An Antibody Fv Against a RelE/ParE Family Toxin, Trial by Trial

The target is a RelE/ParE family toxin from Chroococcales, an order of cyanobacteria; the sequence shown may be one domain of it. Toxins of this family belong to bacterial toxin-antitoxin pairs, in which a partner antitoxin holds the toxin in check.

Target sequence: MTYKVRLTAKANKVYSEADPILKKKIAKCLKLLQETPKNYPQIKALKGEFAGKYRFRVGDYRVIYTVDDSQSQVIVLLIEHRNQAYRQ

The binder is an antibody Fv, one heavy and one light variable domain. Residues are numbered sequentially along each chain as shown.

Starting design: VH: EVQLEESGPELVRPGTSVKISCKASGYTFARYSMGWVKQRPGHGFEWIGDIDPAIDDVTNNEKFRGKAILTADTSSSTAYMQLSSLTSEDSAVYFCARELGSIDALDYWGQGTSVTVSS VL: DIVLTQAAFSNPVTLGASASISCRSSKSLLDSDGDNYLYWYLQKPGQSPQLLIYQASNRFSGAPDRFSGSGSGTDFTLRISRVEAEDVGVYYCAQNYDLPVTFGGGTKLEIK

Structure prediction before any mutation:
Amino acid sequence: MTYKVRLTAKANKVYSEADPILKKKIAKCLKLLQETPKNYPQIKALKGEFAGKYRFRVGDYRVIYTVDDSQSQVIVLLIEHRNQAYRQ
Amino acid sequence: EVQLEESGPELVRPGTSVKISCKASGYTFARYSMGWVKQRPGHGFEWIGDIDPAIDDVTNNEKFRGKAILTADTSSSTAYMQLSSLTSEDSAVYFCARELGSIDALDYWGQGTSVTVSS
Amino acid sequence: DIVLTQAAFSNPVTLGASASISCRSSKSLLDSDGDNYLYWYLQKPGQSPQLLIYQASNRFSGAPDRFSGSGSGTDFTLRISRVEAEDVGVYYCAQNYDLPVTFGGGTKLEIK
């Protein structure tokens, strides 16, 4: 079963501008999200104001996304540095 | 049953290197990060870093950059930490510990590897 | 780095009594997702650490129900009801709010 992974403009800007090493790591993450966007032990389901969202750790960055099982779609909302990602 | 089996004790001389292994069993190795932690009497625990084999990602504590090199071999389900340029400050017990990312915790720990650096 | 402060020793406790162990963080560990990134580990004599409490108040699988965690932000407490001989060891708090992951200095629980 395969999900379609789409990035928001904000997330895509970070991805496209990432250095080659980080870009490769993010690409591997996006590939994993196509196959198993919720059934991966390193994925965290978020709470509070981020309820209904998930995160995947990539280096010092976090990939924050939603999963729509009815449409088999993952939307990557944000790719942000760990020390910034969840801060109020 | 999750088990992490570390390599045996090391007695080594200053200026040399040592490589500690951590063999995992009872789970799918590549699906979890492996952390490394140093314990010295009077210094408590210091986190060294972790490795995520699925995306080829290593995160280091800045204190250990250049000191500890973390690698993993998914075909043998084994994580490694190499310590270089050893000094007496590196004498410690070193633990590998599996990271459960859904709760951001170190949920299972190896038995520890004692490293003693002496002239 | 985030500093976690623990007293080195608890007051010695009688078997069957309750004990409390405090942890204070130099920075709030409460994230906007509603979780406190504070963890409790027990290292029994001669053993590896074991996870007891994750995210301040949730018992990890296999931790006895006499262990409970509370607190938020910068002040956290581990409570042990009906202390047993097997609870002897050093209790560490740890944080994973910011890198690097850091640990408290540990609090030794002693039985009278």
């Amino acid at each position: 079963m395969t999900y379609k992974v789409r990035l928001t403009a904000k997330a895509n800007k970070v991805y496209s501008e990432a250095d080659p090493i980080l870009k490769k790591k993010i690409a591997k993450c996006l590939k994993l999200l196509q196959e198993t966007p919720k059934n991966y032990p390193q994925i965290k389901a978020l709470k509070g104001e981020f309820a209904g969202k998930y995160r995947f750790r990539v280096g010092d960055y976090r990939v924050i996304y939603t999963v729509d099982d009815s449409q088999s779609q993952v939307i990557v909302l944000l790719i942000e540095h760990r020390n910034q990602a969840y801060r109020q | 049953e999750v088990q992490l089996e570390e390599s045996g004790p090391e007695l080594v001389r200053p200026g040399t290197s040592v490589k500690i292994s951590c063999k995992a069993s009872g789970y799918t190795f590549a699906r979890y990060s492996m952390g490394w932690v140093k314990q010295r009497p009077g210094h408590g625990f210091e986190w060294i870093g972790d490795i995520d084999p699925a995306i080829d990602d290593v995160t280091n504590n800045e204190k250990f950059r250049g000191k500890a090199i973390l690698t993993a071999d998914t075909s043998s389900s084994t994580a490694y930490m190499q310590l270089s340029s050893l000094t007496s400050e590196d004498s410690a017990v070193y633990f590998c510990a599996r990271e459960l990312g859904s709760i951001d915790a170190l949920d299972y720990w190896g038995q520890g590897t004692s490293v003693t650096v002496s002239s | 780095d985030i500093v976690l402060t623990q007293a080195a020793f608890s007051n010695p406790v009688t078997l069957g009594a309750s004990a409390s162990i405090s942890c204070r963080s130099s920075k709030s560990l409460l994230d906007s997702d509603g979780d406190n990134y504070l963890y409790w580990y027990l290292q029994k004599p001669g053993q590896s650490p074991q996870l007891l409490i994750y995210q301040a108040s949730n018992r990890f699988s296999g931790a006895p129900d006499r262990f409970s965690g509370s607190g938020s932000g910068t002040d956290f407490t581990l409570r042990i009801s009906r202390v047993e001989a097997e609870d002897v060891g050093v209790y560490y708090c740890a944080q994973n709010y910011d890198l690097p992951v850091t640990f408290g200095g540990g609090t030794k629980l002693e039985i009278k």

The site on the target is strongly basic. A helix offers K25, K28, C29 and L32; neighboring strands offer R55, F56, R57, V58 and R62; loops add N39 to K44, L46, K47, G59, D60, R82, N83, Y86 and R87. The starting antibody meets it with many acids. Heavy D50 and E99 form salt bridges with target R57, heavy D57 with K25, and heavy D56 with K28, while light D33 and D35 pair with K44. Between the charges, heavy I55 rests against K28 and V58, and heavy R31 and Y32 lie on the loop around P41.

Nobody has measured binding here: the structures and the effects of every swap alike come from a model's predictions. Each trial is compared with the incumbent, the best design so far.

Trial 1. Two swaps go in together: heavy L100V and light L99S. Heavy L100, in CDR-H3, makes only slight contact with target P41 and Q42. Light L99, in CDR-L3, lies against target R82. The pair is computed to be favorable, so both swaps are carried forward. V100 keeps the same slight contacts, and S99 now sits lightly near D60 and R82. Nearby, the backbone of light Y97 gains an H-bond to R82, while the backbone of heavy A30 loses one to Y40. A small polar serine may suit this charged patch better than a greasy leucine, but the trial can't separate the two swaps.

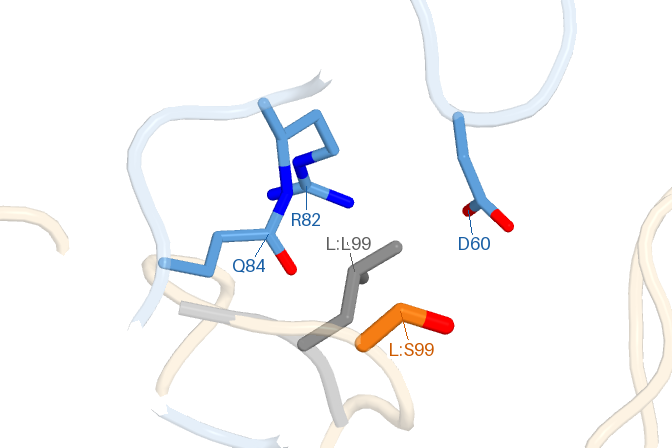
Light L99S with target residues D60, R82 and Q84; the old side chain is gray, the new one orange and the target blue. Dashes in these pictures mark polar contacts in a single prediction; only those that persist from model to model count as bonds in the text.

Trial 2. The swaps are heavy S102N and light D31E. Heavy S102, in CDR-H3, holds target P41 twice, through a backbone-to-backbone H-bond and through its side chain to the P41 backbone. Light D31, in CDR-L1, forms a salt bridge with target R62. Predicted binding is far weaker, and the incumbent stays. The model no longer settles on a reliable placement, so there are no new contacts to interpret. Asparagine is bulkier than serine and may fit poorly against P41, whereas D31E keeps its negative charge; still, the loss belongs to the pair.

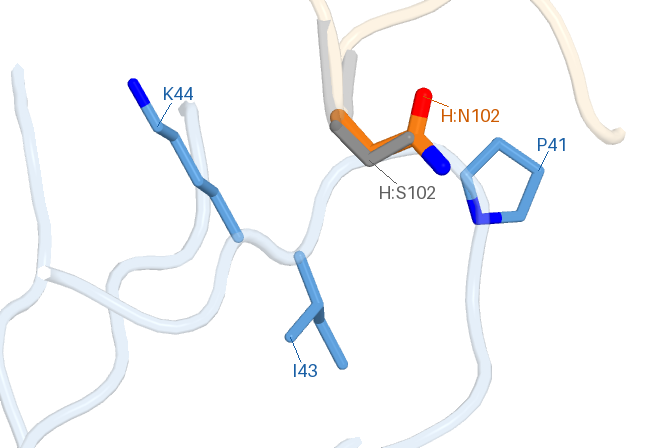
Heavy S102N beside target residues P41, I43 and K44.

Trial 3. Heavy Y32N is combined with heavy S102G. Y32, in CDR-H1, lays its ring on target P41, and S102 makes the two H-bonds to P41 just described. The double swap is expected to be a much weaker binder, and neither change is kept. Again the model gives no trustworthy arrangement to read. A plausible reason is that both swaps strip contacts from the same proline: asparagine lacks the aromatic ring, and glycine has no side chain to form an H-bond. How much each contributes is unknown.

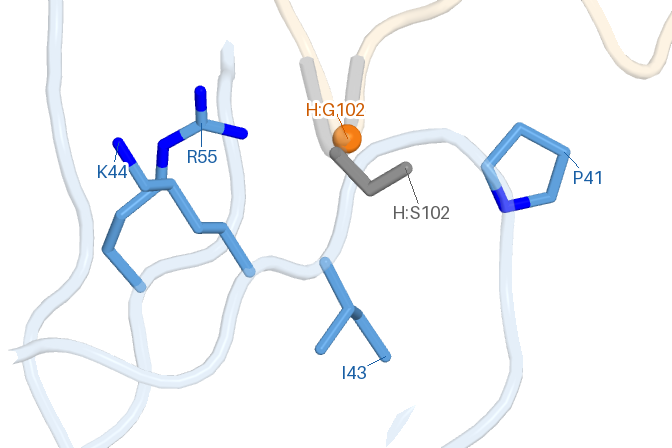
Heavy S102G beside target residues P41, I43, K44 and R55.

Trial 4. The swaps are heavy D52N and heavy D57A, both in CDR-H2. D52 makes only light contact with target Q42 and F56. D57 does more: it forms a salt bridge with K25, and its side chain H-bonds to the backbone of G59. Computed binding goes up, and both swaps join the incumbent. N52 stays in light contact with Q42 and F56 and also reaches R57, while A57 rests on V58. Heavy T59 picks up an H-bond to the G59 backbone, and heavy D56 trades its salt bridge with K28 for a backbone H-bond to K25. The light Y97 backbone H-bond to R82 disappears. On contacts alone, losing a salt bridge should hurt, so this gain isn't well explained; nor can it be assigned to either swap.

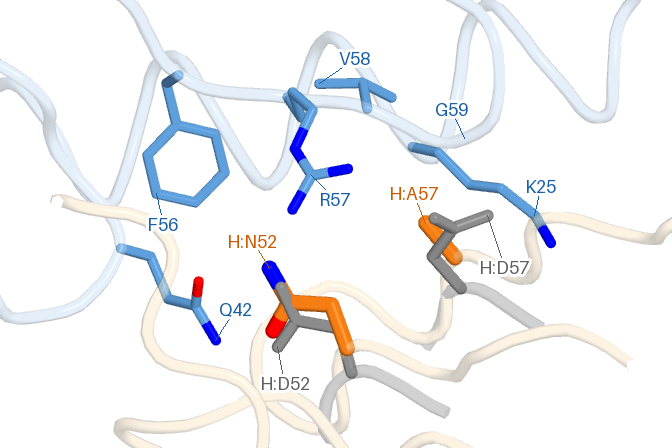
Heavy D57A and D52N with target residues K25, Q42, F56, R57, V58 and G59.

Trial 5. One swap, heavy I55P, tests the middle of CDR-H2. I55 is the loop's main greasy contact, nestled against target K28, F56 and V58. With proline there, predicted binding is drastically weaker, and I55 remains. No dependable pose comes back, so what P55 would touch is unknown. Proline is rigid and restricts the backbone, which probably disturbs the loop as well as the isoleucine's packing.

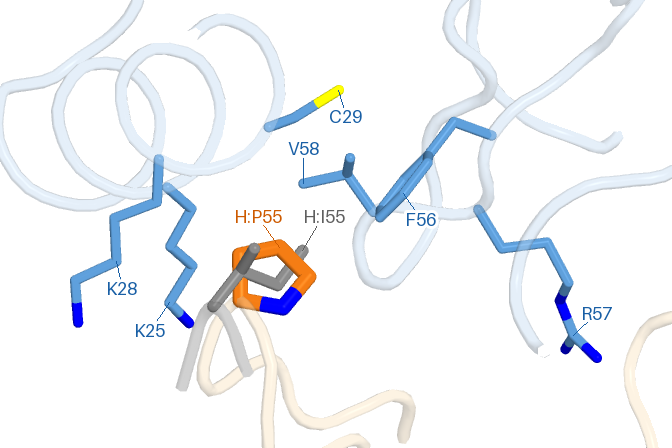
Heavy I55P with target residues K25, K28, C29, F56, R57 and V58.

Trial 6. Heavy A54M is paired with light S99Q. A54, in CDR-H2, lightly touches target K28, L32 and Y40. S99 lies against R82, and its backbone H-bonds to N83. The combination is computed to be strongly unfavorable, and the incumbent is unchanged. Yet M54 does pack against L32, and Q99 keeps both contacts of the serine; the one listed loss is heavy T59's packing on G59. The contacts don't account for so large a drop. Both new side chains are larger, so crowding is possible, but the trial can't say at which position.

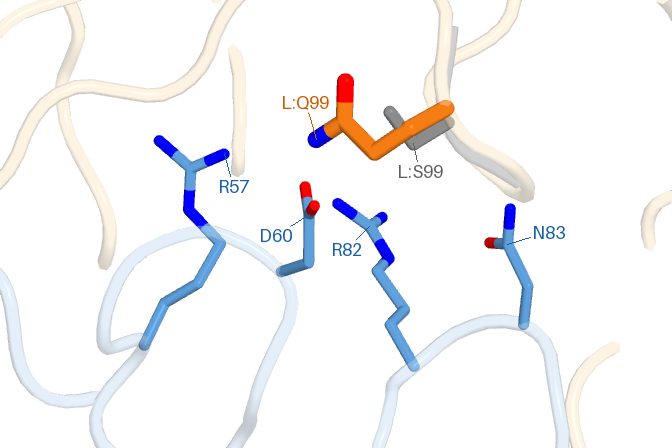
Light S99Q with target residues R57, D60, R82 and N83.

Trial 7. Light D98E lengthens an acid in CDR-L3 without changing its charge. In the incumbent, D98 packs against target N83. Predicted binding is essentially level, so D98 stays. E98 touches R82 and N83 only lightly, and elsewhere heavy D50 regains a salt bridge with R57. With the charge preserved and only modest contacts at stake, a neutral result is reasonable.

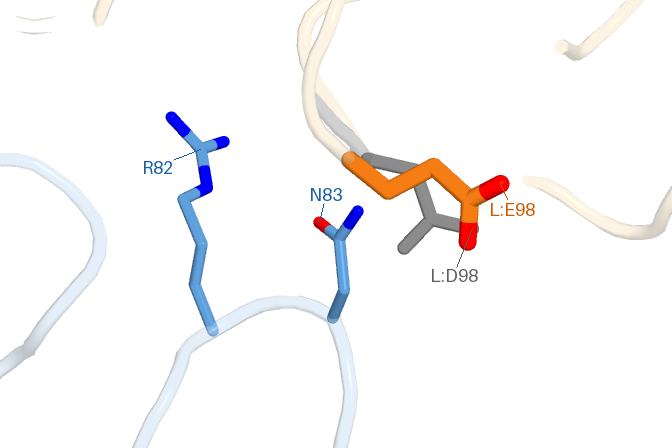
Light D98E with target residues R82 and N83.

Trial 8. Heavy D56I and light N96E are tried together. D56, in CDR-H2, gives a backbone H-bond to target K25. N96, in CDR-L3, holds R82 with both its backbone and its side chain. This version is expected to be a far weaker binder, and both original residues stay. The predicted arrangement is too uncertain to show what replaces those contacts. Isoleucine removes a negative charge from a lysine-rich area, which may hurt. Glutamate beside R82 ought to be acceptable by charge alone, so its part in the result is unclear.

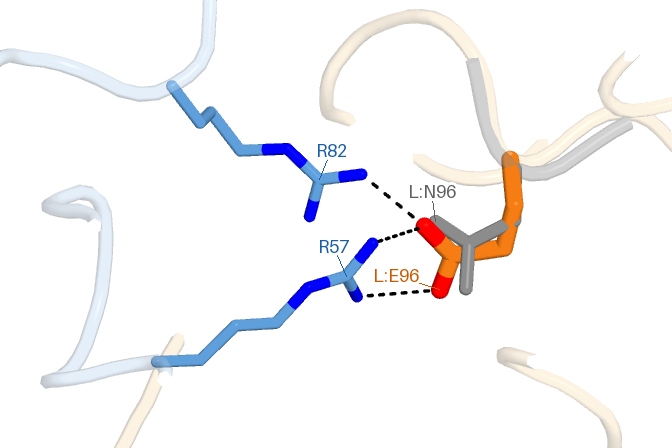
Light N96E with target residues R57 and R82.

Trial 9. Light S99Y returns to a position seen twice already, this time alone. S99 still packs on target R82 and H-bonds through its backbone to N83. Computed binding goes down, and serine holds its place. Y99 keeps those contacts and adds H-bonds to R57 and R82, while heavy D50 recovers its salt bridge with R57. More contacts, then, come with a poorer prediction. The likeliest reason is size: a large aromatic ring may not fit comfortably where a small side chain does.

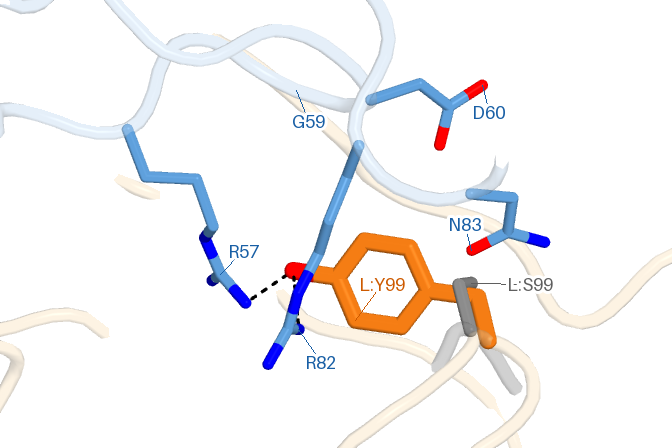
Light S99Y with target residues R57, G59, D60, R82 and N83.

Trial 10. Light D31T and light D35M remove two acids from CDR-L1. D31 forms salt bridges with target R62 and R87, and D35 with K44 and K47. Predicted binding is weaker, and both aspartates are retained. T31 has no lasting contact with the target, and M35 only grazes K47. Light D33 also loses its salt bridge with K44, although heavy D50 and D56 gain salt bridges with R57 and K25. Neutral side chains can't replace acids facing this many basic residues, which fits the result, though the two positions aren't separated.

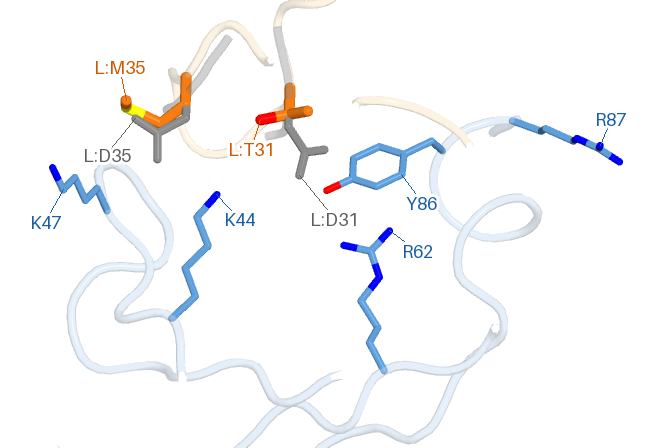
Light D31T and D35M with target residues K44, K47, R62, Y86 and R87.

Trial 11. Heavy D56R reverses the charge at a single CDR-H2 position, where D56 makes its backbone H-bond to target K25. The swap is computed to be unfavorable, and D56 stays. R56 places its positive charge close to K28, so repulsion between like charges is the natural explanation.

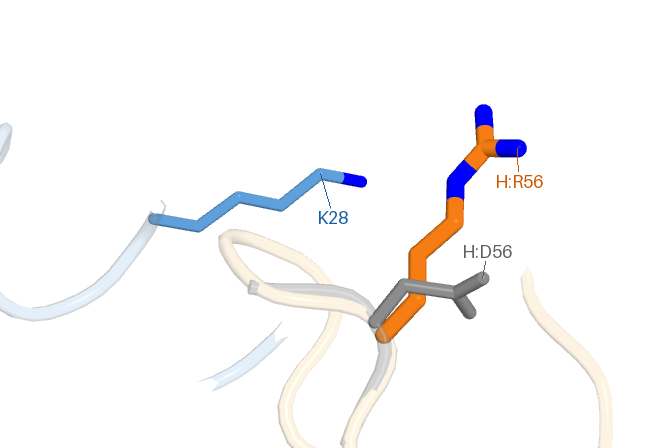
Heavy D56R beside target residue K28.

Trial 12. Heavy R31K is a conservative swap in CDR-H1, where R31 packs on target Y40 and P41. It makes no real difference to predicted binding, and the incumbent keeps R31. K31 packs on the same two residues, and the backbone of light S32 gains an H-bond with the backbone of target E49. Lysine, also long and positive, seems to do the same job.

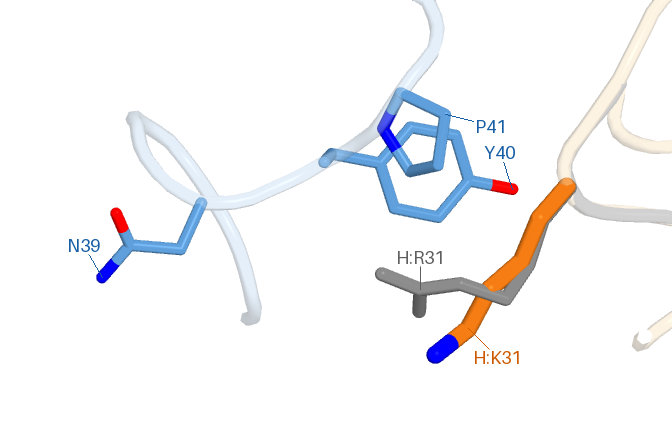
Heavy R31K with target residues N39, Y40 and P41.

Trial 13. Heavy R31I asks more of the same position by removing the charge altogether, again starting from R31 on Y40 and P41. The prediction hardly moves, so R31 remains. I31 still packs on both residues, and heavy D50 regains its salt bridge with R57. What seems to count here is packing rather than charge.

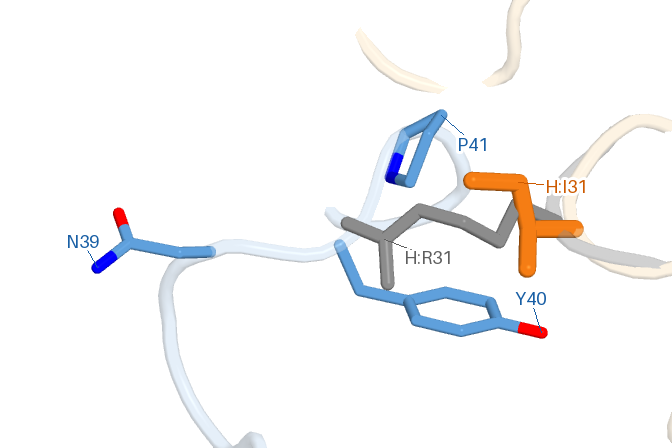
Heavy R31I with target residues N39, Y40 and P41.

Trial 14. Heavy R31I now comes with light D31E. The arginine packs on target Y40 and P41, while light D31 bridges to R62 and R87. Together they leave computed binding about where it was, and neither is adopted. I31 packs as before, and E31 keeps the salt bridge with R62 and rests on Y86. An acid at light 31 appears to be enough, whether short or long. This also makes D31E a less likely culprit in trial 2, without clearing it.

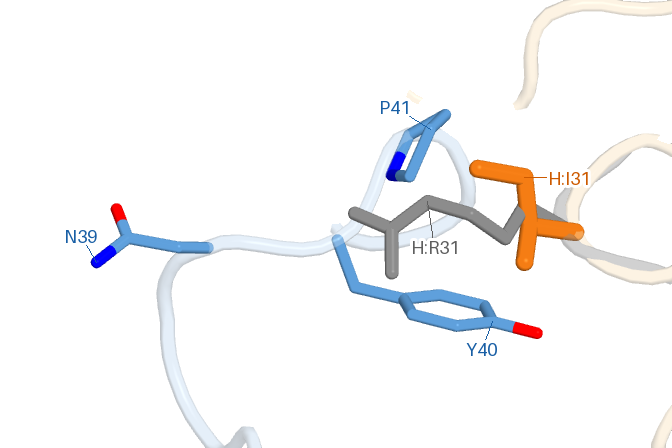
Heavy R31I, from the pair with light D31E, beside target residues N39, Y40 and P41.

Trial 15. Heavy A57S revisits the CDR-H2 position changed in trial 4, where A57 rests on target V58. The swap is predicted to bind more strongly, and S57 enters the incumbent. Its side chain H-bonds to the backbone of G59, and it packs on K25. Heavy D56 recovers its salt bridge with K28, and the light Y97 backbone H-bond to R82 returns, at the cost of D56's backbone H-bond to K25 and heavy T59's contacts with G59. Serine is nearly as small as alanine but polar, which probably explains the gain.

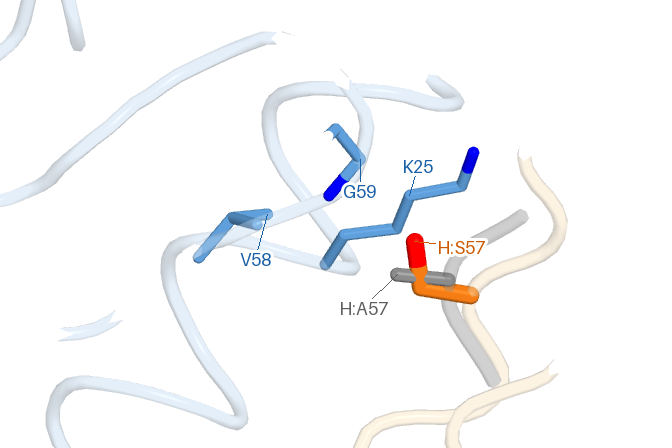
Heavy A57S with target residues K25, V58 and G59.

The best design overall is therefore the one from trial 15, carrying heavy L100V, D52N and D57S and light L99S. It is predicted to bind far more strongly than the starting design.

Final design: VH: EVQLEESGPELVRPGTSVKISCKASGYTFARYSMGWVKQRPGHGFEWIGDINPAIDSVTNNEKFRGKAILTADTSSSTAYMQLSSLTSEDSAVYFCAREVGSIDALDYWGQGTSVTVSS VL: DIVLTQAAFSNPVTLGASASISCRSSKSLLDSDGDNYLYWYLQKPGQSPQLLIYQASNRFSGAPDRFSGSGSGTDFTLRISRVEAEDVGVYYCAQNYDSPVTFGGGTKLEIK

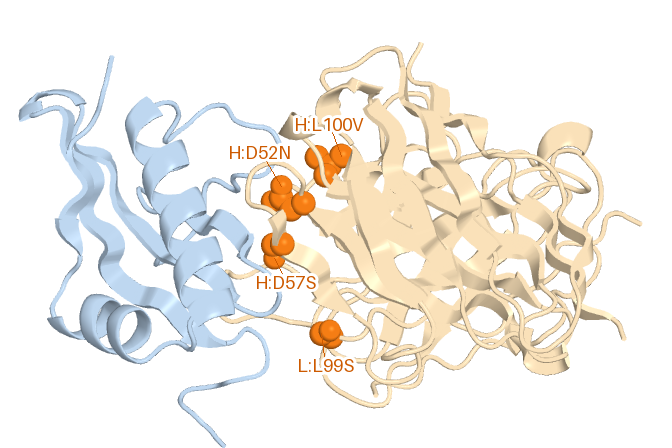
The whole final complex, with the target pale blue, the binder pale orange and the side chains that differ from the start shown as orange spheres.

What does this target want from a binder? Above all, the predictions favor acids facing its basic surface. Light D31, D33 and D35 address R62 and K44, and heavy E99 and D104 address R55 and R57. At light 31, aspartate or glutamate seems to serve; neutral swaps at 31 and 35 together were unfavorable. Heavy 56 should stay acidic, since arginine there was predicted to weaken binding.

More acid isn't always better, though. At heavy 57, small and polar serine is favored over alanine, and the design improved after the original aspartate left, though alongside D52N. The heavy D50 salt bridge with R57 came back in several trials without any predicted gain, a reminder that counting contacts doesn't rank designs.

The predictions also favor keeping isoleucine at heavy 55, against K28, F56 and V58, and avoiding proline there. Around P41, keep heavy Y32 and S102; swaps at these positions failed only in combinations, so their separate importance is unproven. Heavy 31 is forgiving as long as its side chain packs on Y40 and P41. At light 99, by R82 and N83, choose a small polar residue and avoid tyrosine; glutamine is doubtful, having been tried only beside A54M. Light N96, which holds R82, is best left alone until a swap there is tested by itself.